# Substitutions in a minibinder against a Gimesia cupin domain protein

The target was a cupin domain protein from Gimesia: MTDEPEPLKDASHLYEVERTEYHAQRPGFRIIELQISPTQNVPWHFHSQIQDTFYVIEGVLKIYLQDPQEEITLNAGETYSVQPRRPHLVTNAATSSTTFLVLQGIGEYDFVPLNEEAH

The starting design was a minibinder of 94 residues: MSELEKKIKEKAKNVNAQIIFMPKEDKDGNKEHVVLYRDKDGKIRSFIPEEPISKEEPEEIIKNLLKDGYKVIYIDEDGKVYVLDKKNYKKLKR

Structure prediction before any mutation:
Amino acid sequence: MTDEPEPLKDASHLYEVERTEYHAQRPGFRIIELQISPTQNVPWHFHSQIQDTFYVIEGVLKIYLQDPQEEITLNAGETYSVQPRRPHLVTNAATSSTTFLVLQGIGEYDFVPLNEEAH
Amino acid sequence: MSELEKKIKEKAKNVNAQIIFMPKEDKDGNKEHVVLYRDKDGKIRSFIPEEPISKEEPEEIIKNLLKDGYKVIYIDEDGKVYVLDKKNYKKLKR
């Protein structure tokens, strides 16, 4: 068994969300709308080449980061960008569903999960 | 007022709606923009303008949208995201 997770081109099978919608999807650039419940999250991962920009539509998003360690809370209308290769965990800090956009690009998409317990 | 601005205001009647401009590049390197907006029911909708936004004087359109209370995000051709306000919207051309 390999010790290093393989980069994925599609990560939709790795976590559950309430709703996903693609508003744009073309080579090197994606805009995805996600809705997560208070108990759902996008698990620890990084992207090799692309920058993630989060834009909160409704609710409260809490992003935990490594390298360096950081916690970011985003209310509706706020944004935060995660540079390539920076591990992050995306959670809902509200008591109801949080809806947000993930703007990804420019660059080839991948999803590199952290298979160890990164907390 | 430009036809693009009129269409945006018609479709995104809620002044708290978010307007997102993003590039769309075709195989020949021509840049097109996709406009995303939040409708009155809170759903994100999109359309592709008939003319490239570069022909529509985007600084003026964005200024007018901001004056009317819209929230504007611009995504440039390099994928950089700008959350625009009345103080910074002019920097798009710099």

The site lay almost entirely on the target's strands. It mixed aromatic and aliphatic side chains (Phe29, Ile31, Tyr55, Ile57, Leu101, Leu103 and, in a loop, Ile106) with polar ones (His23, Gln51, Thr53, Thr79) and charged ones (Arg19, Glu21, Arg26, Glu33).

All structures here were predicted, and every binding outcome was computed from them, not measured. Each mutant was built on and compared with the reference, meaning the best design so far.

## Arg38 to proline, Ile73 to threonine

The mutant with proline in place of Arg38 and threonine in place of Ile73 underperformed the starting design in silico. Neither design could be placed reliably on the target, so contacts could not explain the difference.

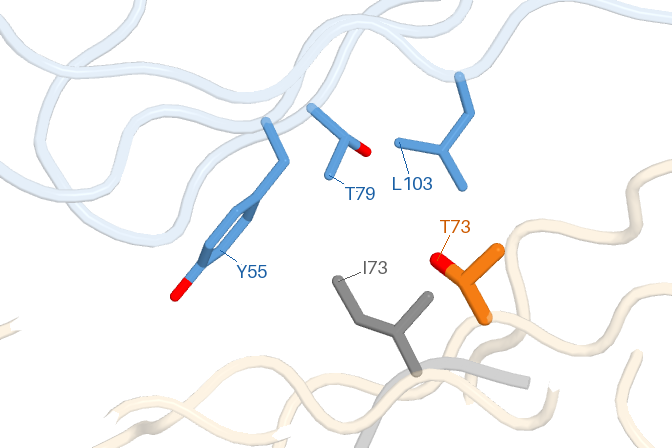
Threonine (orange) in place of Ile73 (gray), with target Tyr55, Thr79 and Leu103 (blue). Here and below, any dashes link polar atoms that lie close in one sampled model; a bond that most other predictions lack is treated as absent in the text.

## Pro23 to threonine, Lys24 to phenylalanine

Threonine in place of Pro23, with phenylalanine in place of Lys24, was predicted to strengthen binding. The binder now took up a defined position, with Phe24 against target Arg26 and Phe29, while Thr23 made no lasting contact. The ring may have supplied an anchor, or removing proline may have helped the first strand. Both substitutions were carried forward.

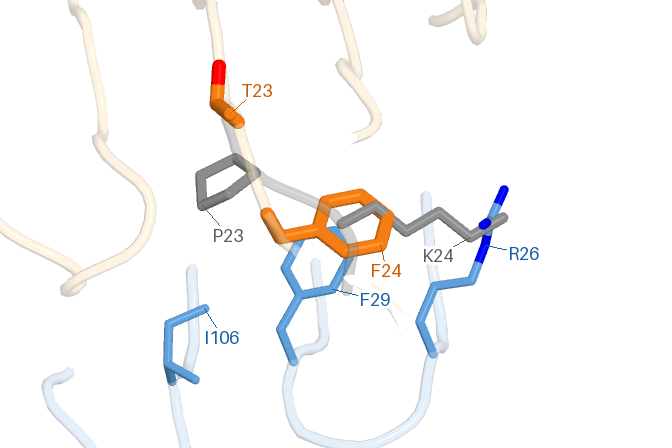
Thr23 and Phe24, with the old binder laid onto the new pose, and target Arg26, Phe29 and Ile106.

## Ile20 to glutamate

With glutamate in place of Ile20, the modelled interface deteriorated. Glu20 still lay against target Tyr55 and added a hydrogen bond, but binder Gln18 lost its own hold on that ring, and binder Met22 traded target Phe29 for Leu103. The new bond apparently did not repay the disruption.

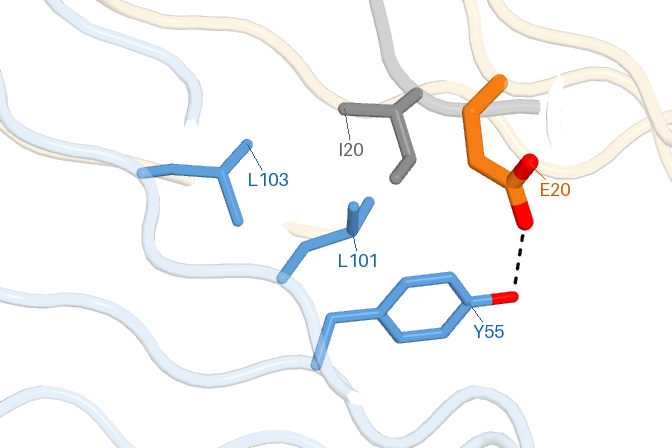
Glutamate in place of Ile20, with target Tyr55, Leu101 and Leu103.

## Lys43 to leucine, Ser46 to glycine

Leucine in place of Lys43, together with glycine in place of Ser46, was expected to hurt badly. Lys43 had grazed target Glu21 and Ser46 had rested on target His23, but the mutant found no reliable binding position. Glycine removes a side chain and often loosens strands, though either substitution could have been responsible.

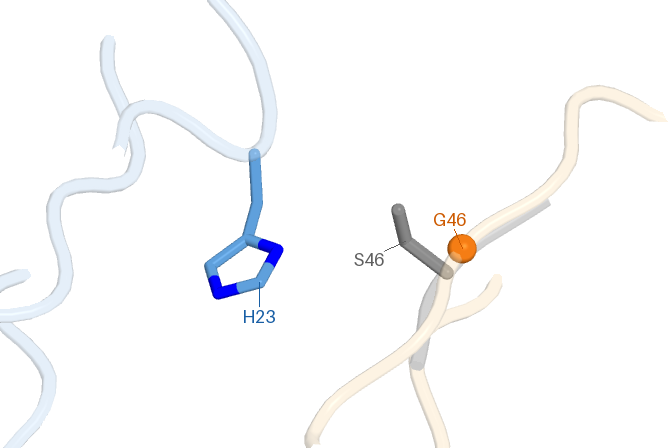
Glycine in place of Ser46, with target His23.

## Val83 to isoleucine

Isoleucine in place of Val83 left predicted binding about the same. The extra carbon turned a glancing contact with target Thr79 into proper packing, without evident benefit, and the reference kept valine.

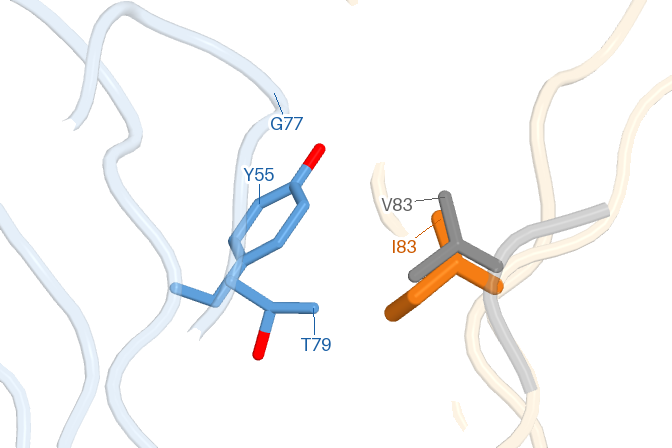
Isoleucine in place of Val83, with the old binder laid onto the new pose, and target Tyr55, Gly77 and Thr79.

## Gln18 to aspartate, Met22 to arginine

The mutant with aspartate in place of Gln18 and arginine in place of Met22 outperformed the reference in silico and replaced it. In its loop, Asp18 kept glutamine's hydrogen bond and packing with target Tyr55. Arg22 gave up methionine's packing on target Phe29 and Ile31 and only skimmed Leu103, Gly105 and Ile106.

The benefit may have arisen elsewhere. Binder Phe24 reached target Ile106, binder Val34 met Phe29, and binder Ser46 bonded to the His23 backbone, although Phe24 left target Arg26 and binder Val81 left target Thr53.

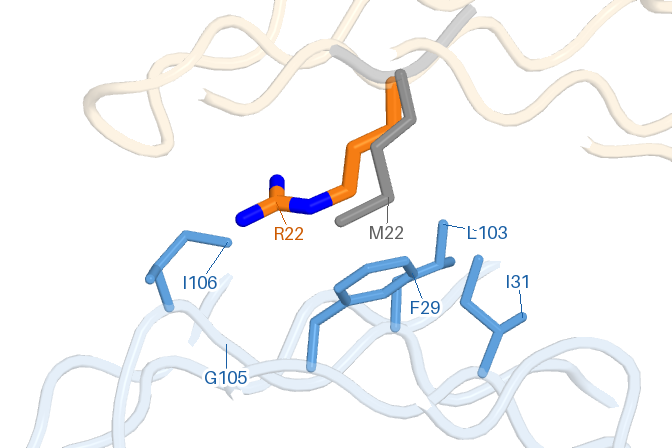
Arginine in place of Met22, with target Phe29, Ile31, Leu103, Gly105 and Ile106.

## Ile44 to asparagine, Ile73 to glutamate

Asparagine in place of Ile44, plus glutamate in place of Ile73, was predicted to weaken binding greatly. Ile44 had packed against target His23, Ile57 and Leu101, and Ile73 against Tyr55 and Thr79. The binder shifted: Asn44 made only faint contacts, Glu73 held none, and Asp18 let go of Tyr55. Polar side chains were probably poor partners for this largely nonpolar surface.

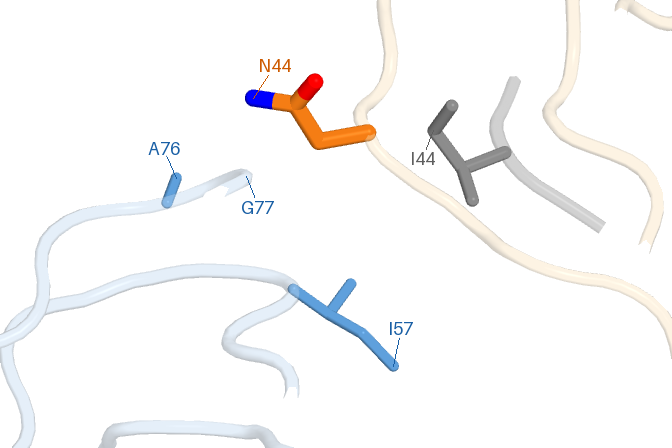
Asparagine in place of Ile44, with the old binder laid onto the new pose, and target Ile57, Ala76 and Gly77.

## Ile48 to glutamate, Lys63 to arginine

Combining glutamate in place of Ile48 with arginine in place of Lys63 was expected to hurt. Loop position 48 exchanged packing on target Arg26 for a salt bridge, while helical position 63 had no steady contact either way. Among other rearrangements, binder Phe24 left target Ile106 for Arg26. An exposed salt bridge competes with water and may have offered little.

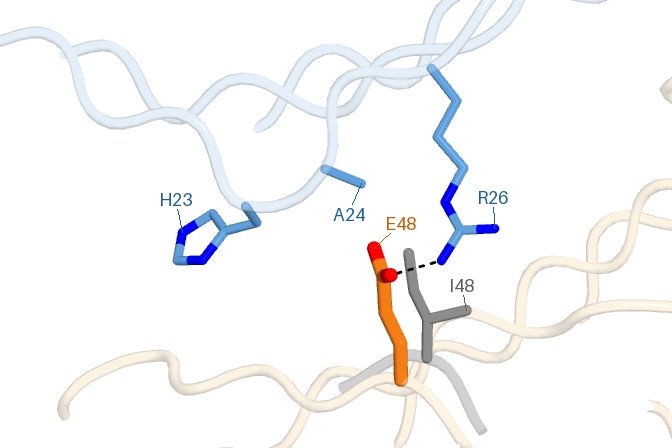
Glutamate in place of Ile48, with target His23, Ala24 and Arg26.

## Ile44 to lysine

The modelled interface deteriorated sharply with lysine in place of Ile44. Isoleucine had sat against target His23, Ile57 and Leu101, and without it no dependable complex emerged. Read alongside the asparagine mutant, this suggested a need for a nonpolar side chain.

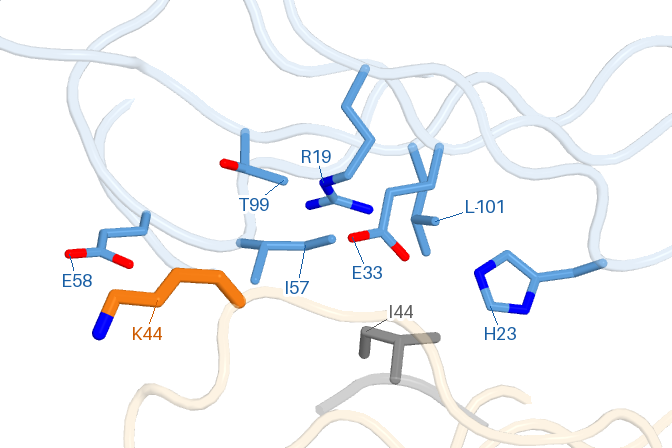
Lysine in place of Ile44, laid onto the earlier pose, with target residues including His23, Ile57 and Leu101.

## Leu36 to phenylalanine, Ile48 to leucine

A mutant carrying phenylalanine in place of Leu36 and leucine in place of Ile48 underperformed severely in silico. Leu36 had fitted against target His23, Ile31 and Leu101, and Ile48 against Arg26, but now the binder's placement became uncertain. The ring may have been too bulky, although it was not tested alone.

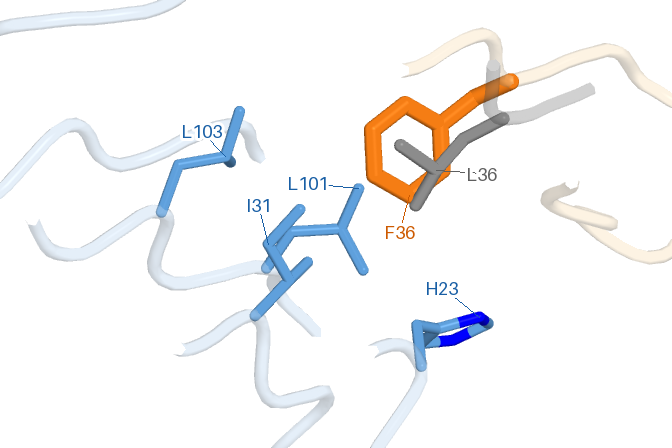
Phenylalanine in place of Leu36, with target His23, Ile31, Leu101 and Leu103.

## Phe24 to methionine, Arg45 to glutamate

Binding was predicted to weaken with methionine in place of Phe24 and glutamate in place of Arg45. Met24 preserved the packing on target Phe29 and Ile106, while Glu45 lost arginine's light touch on His23. Binder Leu36 and Ile73 also parted from target Leu101 and Thr79, respectively, a loosening that could not be assigned to one substitution.

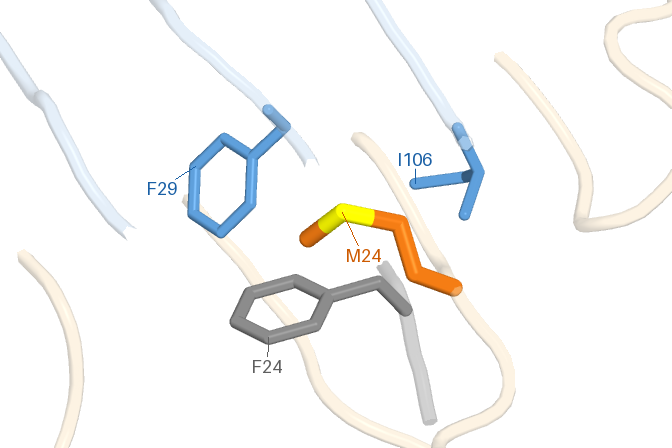
Methionine in place of Phe24, with target Phe29 and Ile106.

## Leu36 to glutamate

Glutamate in place of Leu36 was expected to hurt greatly, and left no trustworthy binding position. Where leucine had met target His23, Ile31 and Leu101, a carboxylate would probably have had to shed water with little compensation.

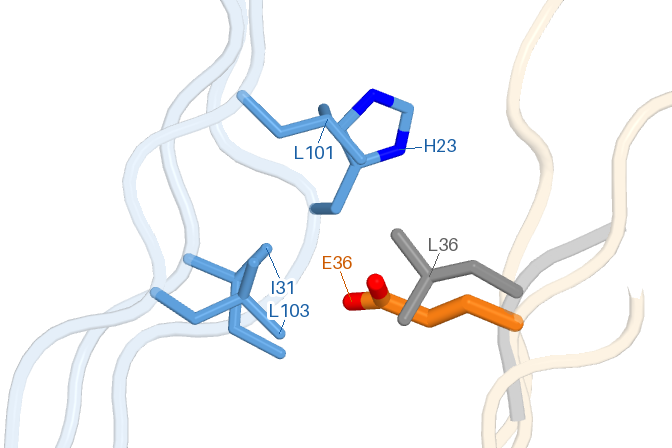
Glutamate in place of Leu36, laid onto the earlier pose, with target His23, Ile31, Leu101 and Leu103.

## Ile73 to tyrosine

Tyrosine in place of Ile73 made the modelled interface deteriorate markedly. The ring kept contact with target Tyr55 but not Thr79, and binder Ile75 came away from target Thr53. A compact, branched side chain seemed to fit this part of the fourth strand better.

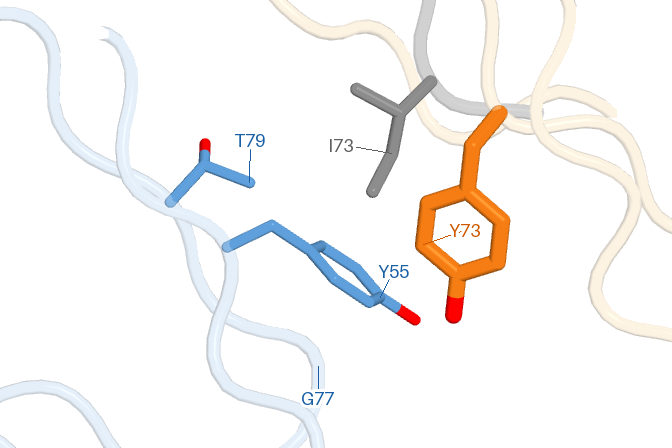
Tyrosine in place of Ile73, with target Tyr55, Gly77 and Thr79.

## Arg45 to leucine

With leucine in place of Arg45, the mutant underperformed by a wide margin in silico. Losing arginine's marginal contact with target His23 hardly explained that. Binder Ile73 and Ile75 also lost target Thr79 and Thr53, which suggested an indirect effect on how the sheet sat.

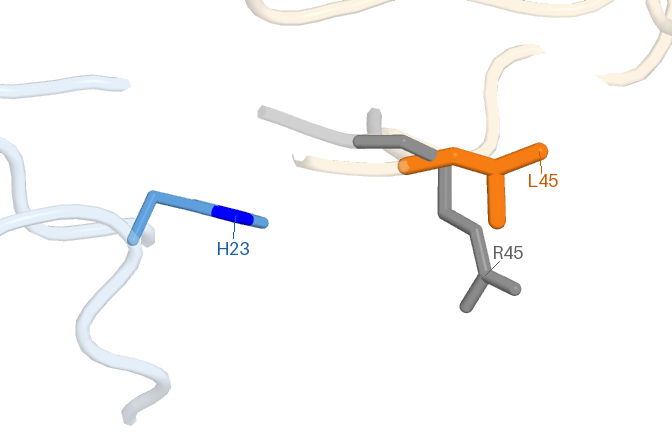
Leucine in place of Arg45, with target His23.

## Ile73 to proline

Proline in place of Ile73 was predicted to weaken binding drastically. Packing on target Tyr55 and Thr79 gave way to an unresolved binding position. Proline lacks the backbone hydrogen used in strand pairing, so it may also have distorted the sheet.

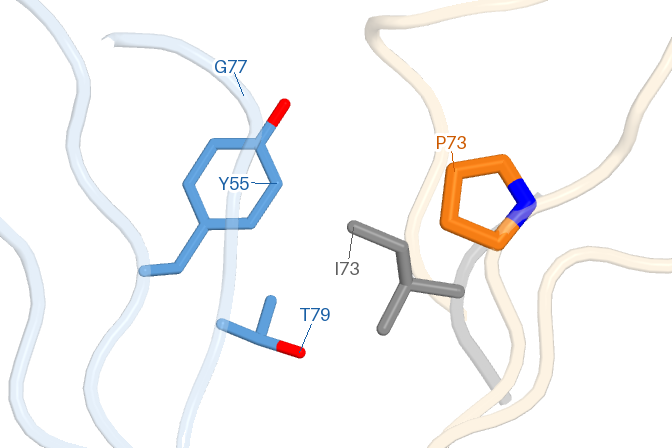
Proline in place of Ile73, with target Tyr55, Gly77 and Thr79.

## Lys71 to arginine

Arginine in place of Lys71 was expected to help, and joined the reference. Lysine had made no consistent contact, whereas arginine formed a hydrogen bond to the backbone of target Gly77. Its longer reach may have made that bond easier to form.

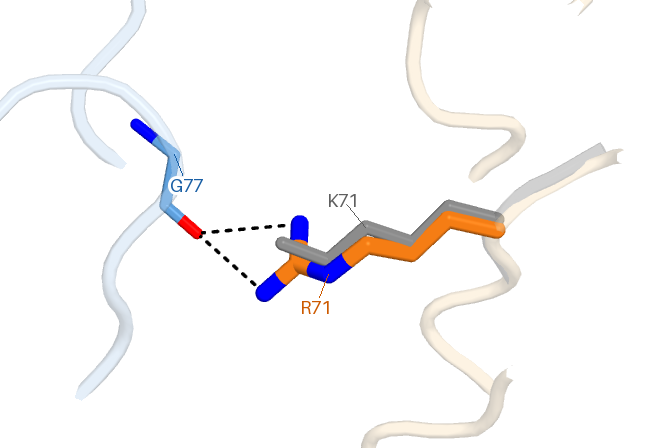
Arginine in place of Lys71, with target Gly77.

## Leu66 to alanine

The modelled interface improved greatly with alanine in place of Leu66, and this mutant became the reference. Neither side chain, in the second helix, engaged the target. Elsewhere, binder Arg22 gained packing on target Ile31, and binder Ser46 moved its hydrogen bond from the backbone of target His23 to the side chain. The fold may have settled differently, but contacts did not readily explain so large a gain.

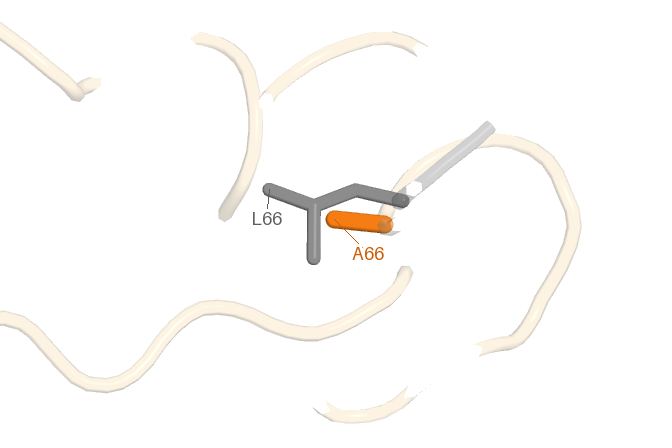
Alanine in place of Leu66, with no target residue near enough to draw.

## Asp18 to glutamate, Arg71 to lysine

The pairing of glutamate in place of Asp18 and lysine in place of Arg71 underperformed heavily in silico. The hydrogen bonds to target Tyr55 and Gly77 survived, and binder Glu32 even gained a salt bridge with target Arg26. Position 18 no longer packed against Tyr55, a possible cause that this pair could not isolate.

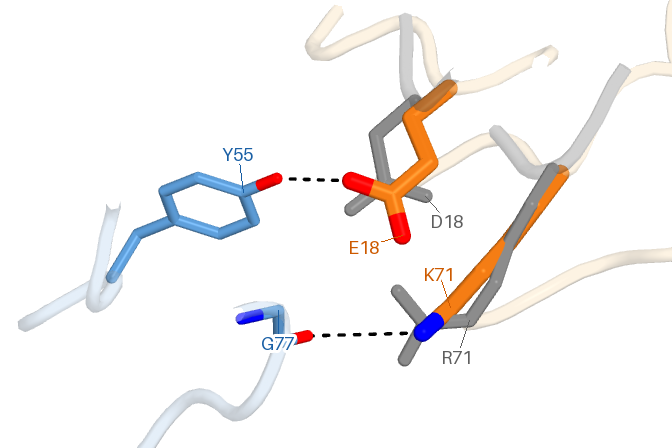
Glutamate in place of Asp18 and lysine in place of Arg71, with target Tyr55 and Gly77.

## Val34 to leucine

Leucine in place of Val34 was predicted to weaken binding substantially. It retained valine's contacts with target Phe29 and Ile31 but lost Ala24. Binder Arg22, Phe24 and Leu36 also lost target Ile31, Ile106 and Leu101, respectively, as though the larger side chain had wedged the surfaces apart.

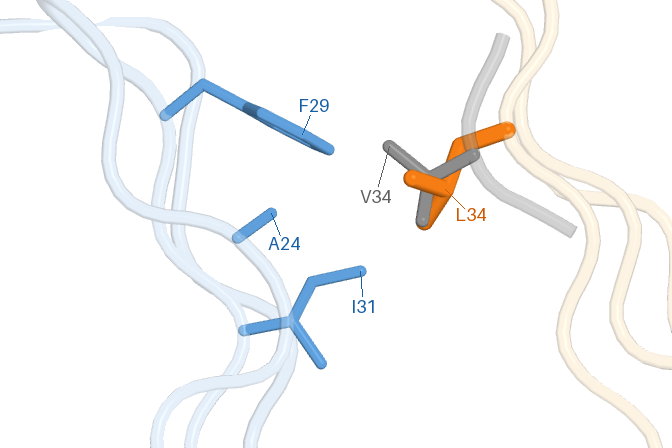
Leucine in place of Val34, with target Ala24, Phe29 and Ile31.

## The resulting design

The best design overall was the Ala66 mutant, which also carried Asp18, Arg22, Thr23, Phe24 and Arg71. It far outperformed the start in silico, and its interface was predicted with confidence.

Its sequence was: MSELEKKIKEKAKNVNADIIFRTFEDKDGNKEHVVLYRDKDGKIRSFIPEEPISKEEPEEIIKNLAKDGYRVIYIDEDGKVYVLDKKNYKKLKR

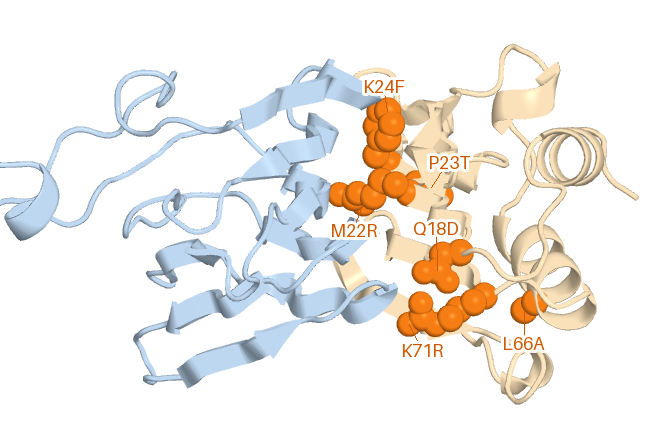
The final complex, with the target pale blue, the binder pale orange and side chains that differ from the start as orange spheres.

## What this target wants from a binder

The predictions favored a sheet presenting closely fitted nonpolar side chains. Binder Val34 covered target Ala24, Phe29 and Ile31; Leu36 covered His23, Ile31 and Leu101; Ile44 met His23 and Ile57; and Ile73 met Tyr55 and Thr79. Binder Phe24 extended this surface to target Ile106, Ile20 added packing on Tyr55, and Ile75 reached Thr53 and Leu103.

Around these, the favored design used polar residues: Asp18 bonding to and packing against target Tyr55, Ser46 doing likewise at His23, and Arg38 and Arg71 bonding to the target backbone. Binder Lys43 paired with target Glu21, and Arg22 lay across the nonpolar patch. The models also preferred alanine at 66 and arginine at 45 to leucine, despite little direct contact.

The predictions argued against charges at binder positions 20, 36 and 44, extra bulk at 34, 73 and possibly 36, and proline in the contacting strands. Mutants that gained a hydrogen bond or salt bridge through a glutamate while surrendering packing were expected to bind more weakly.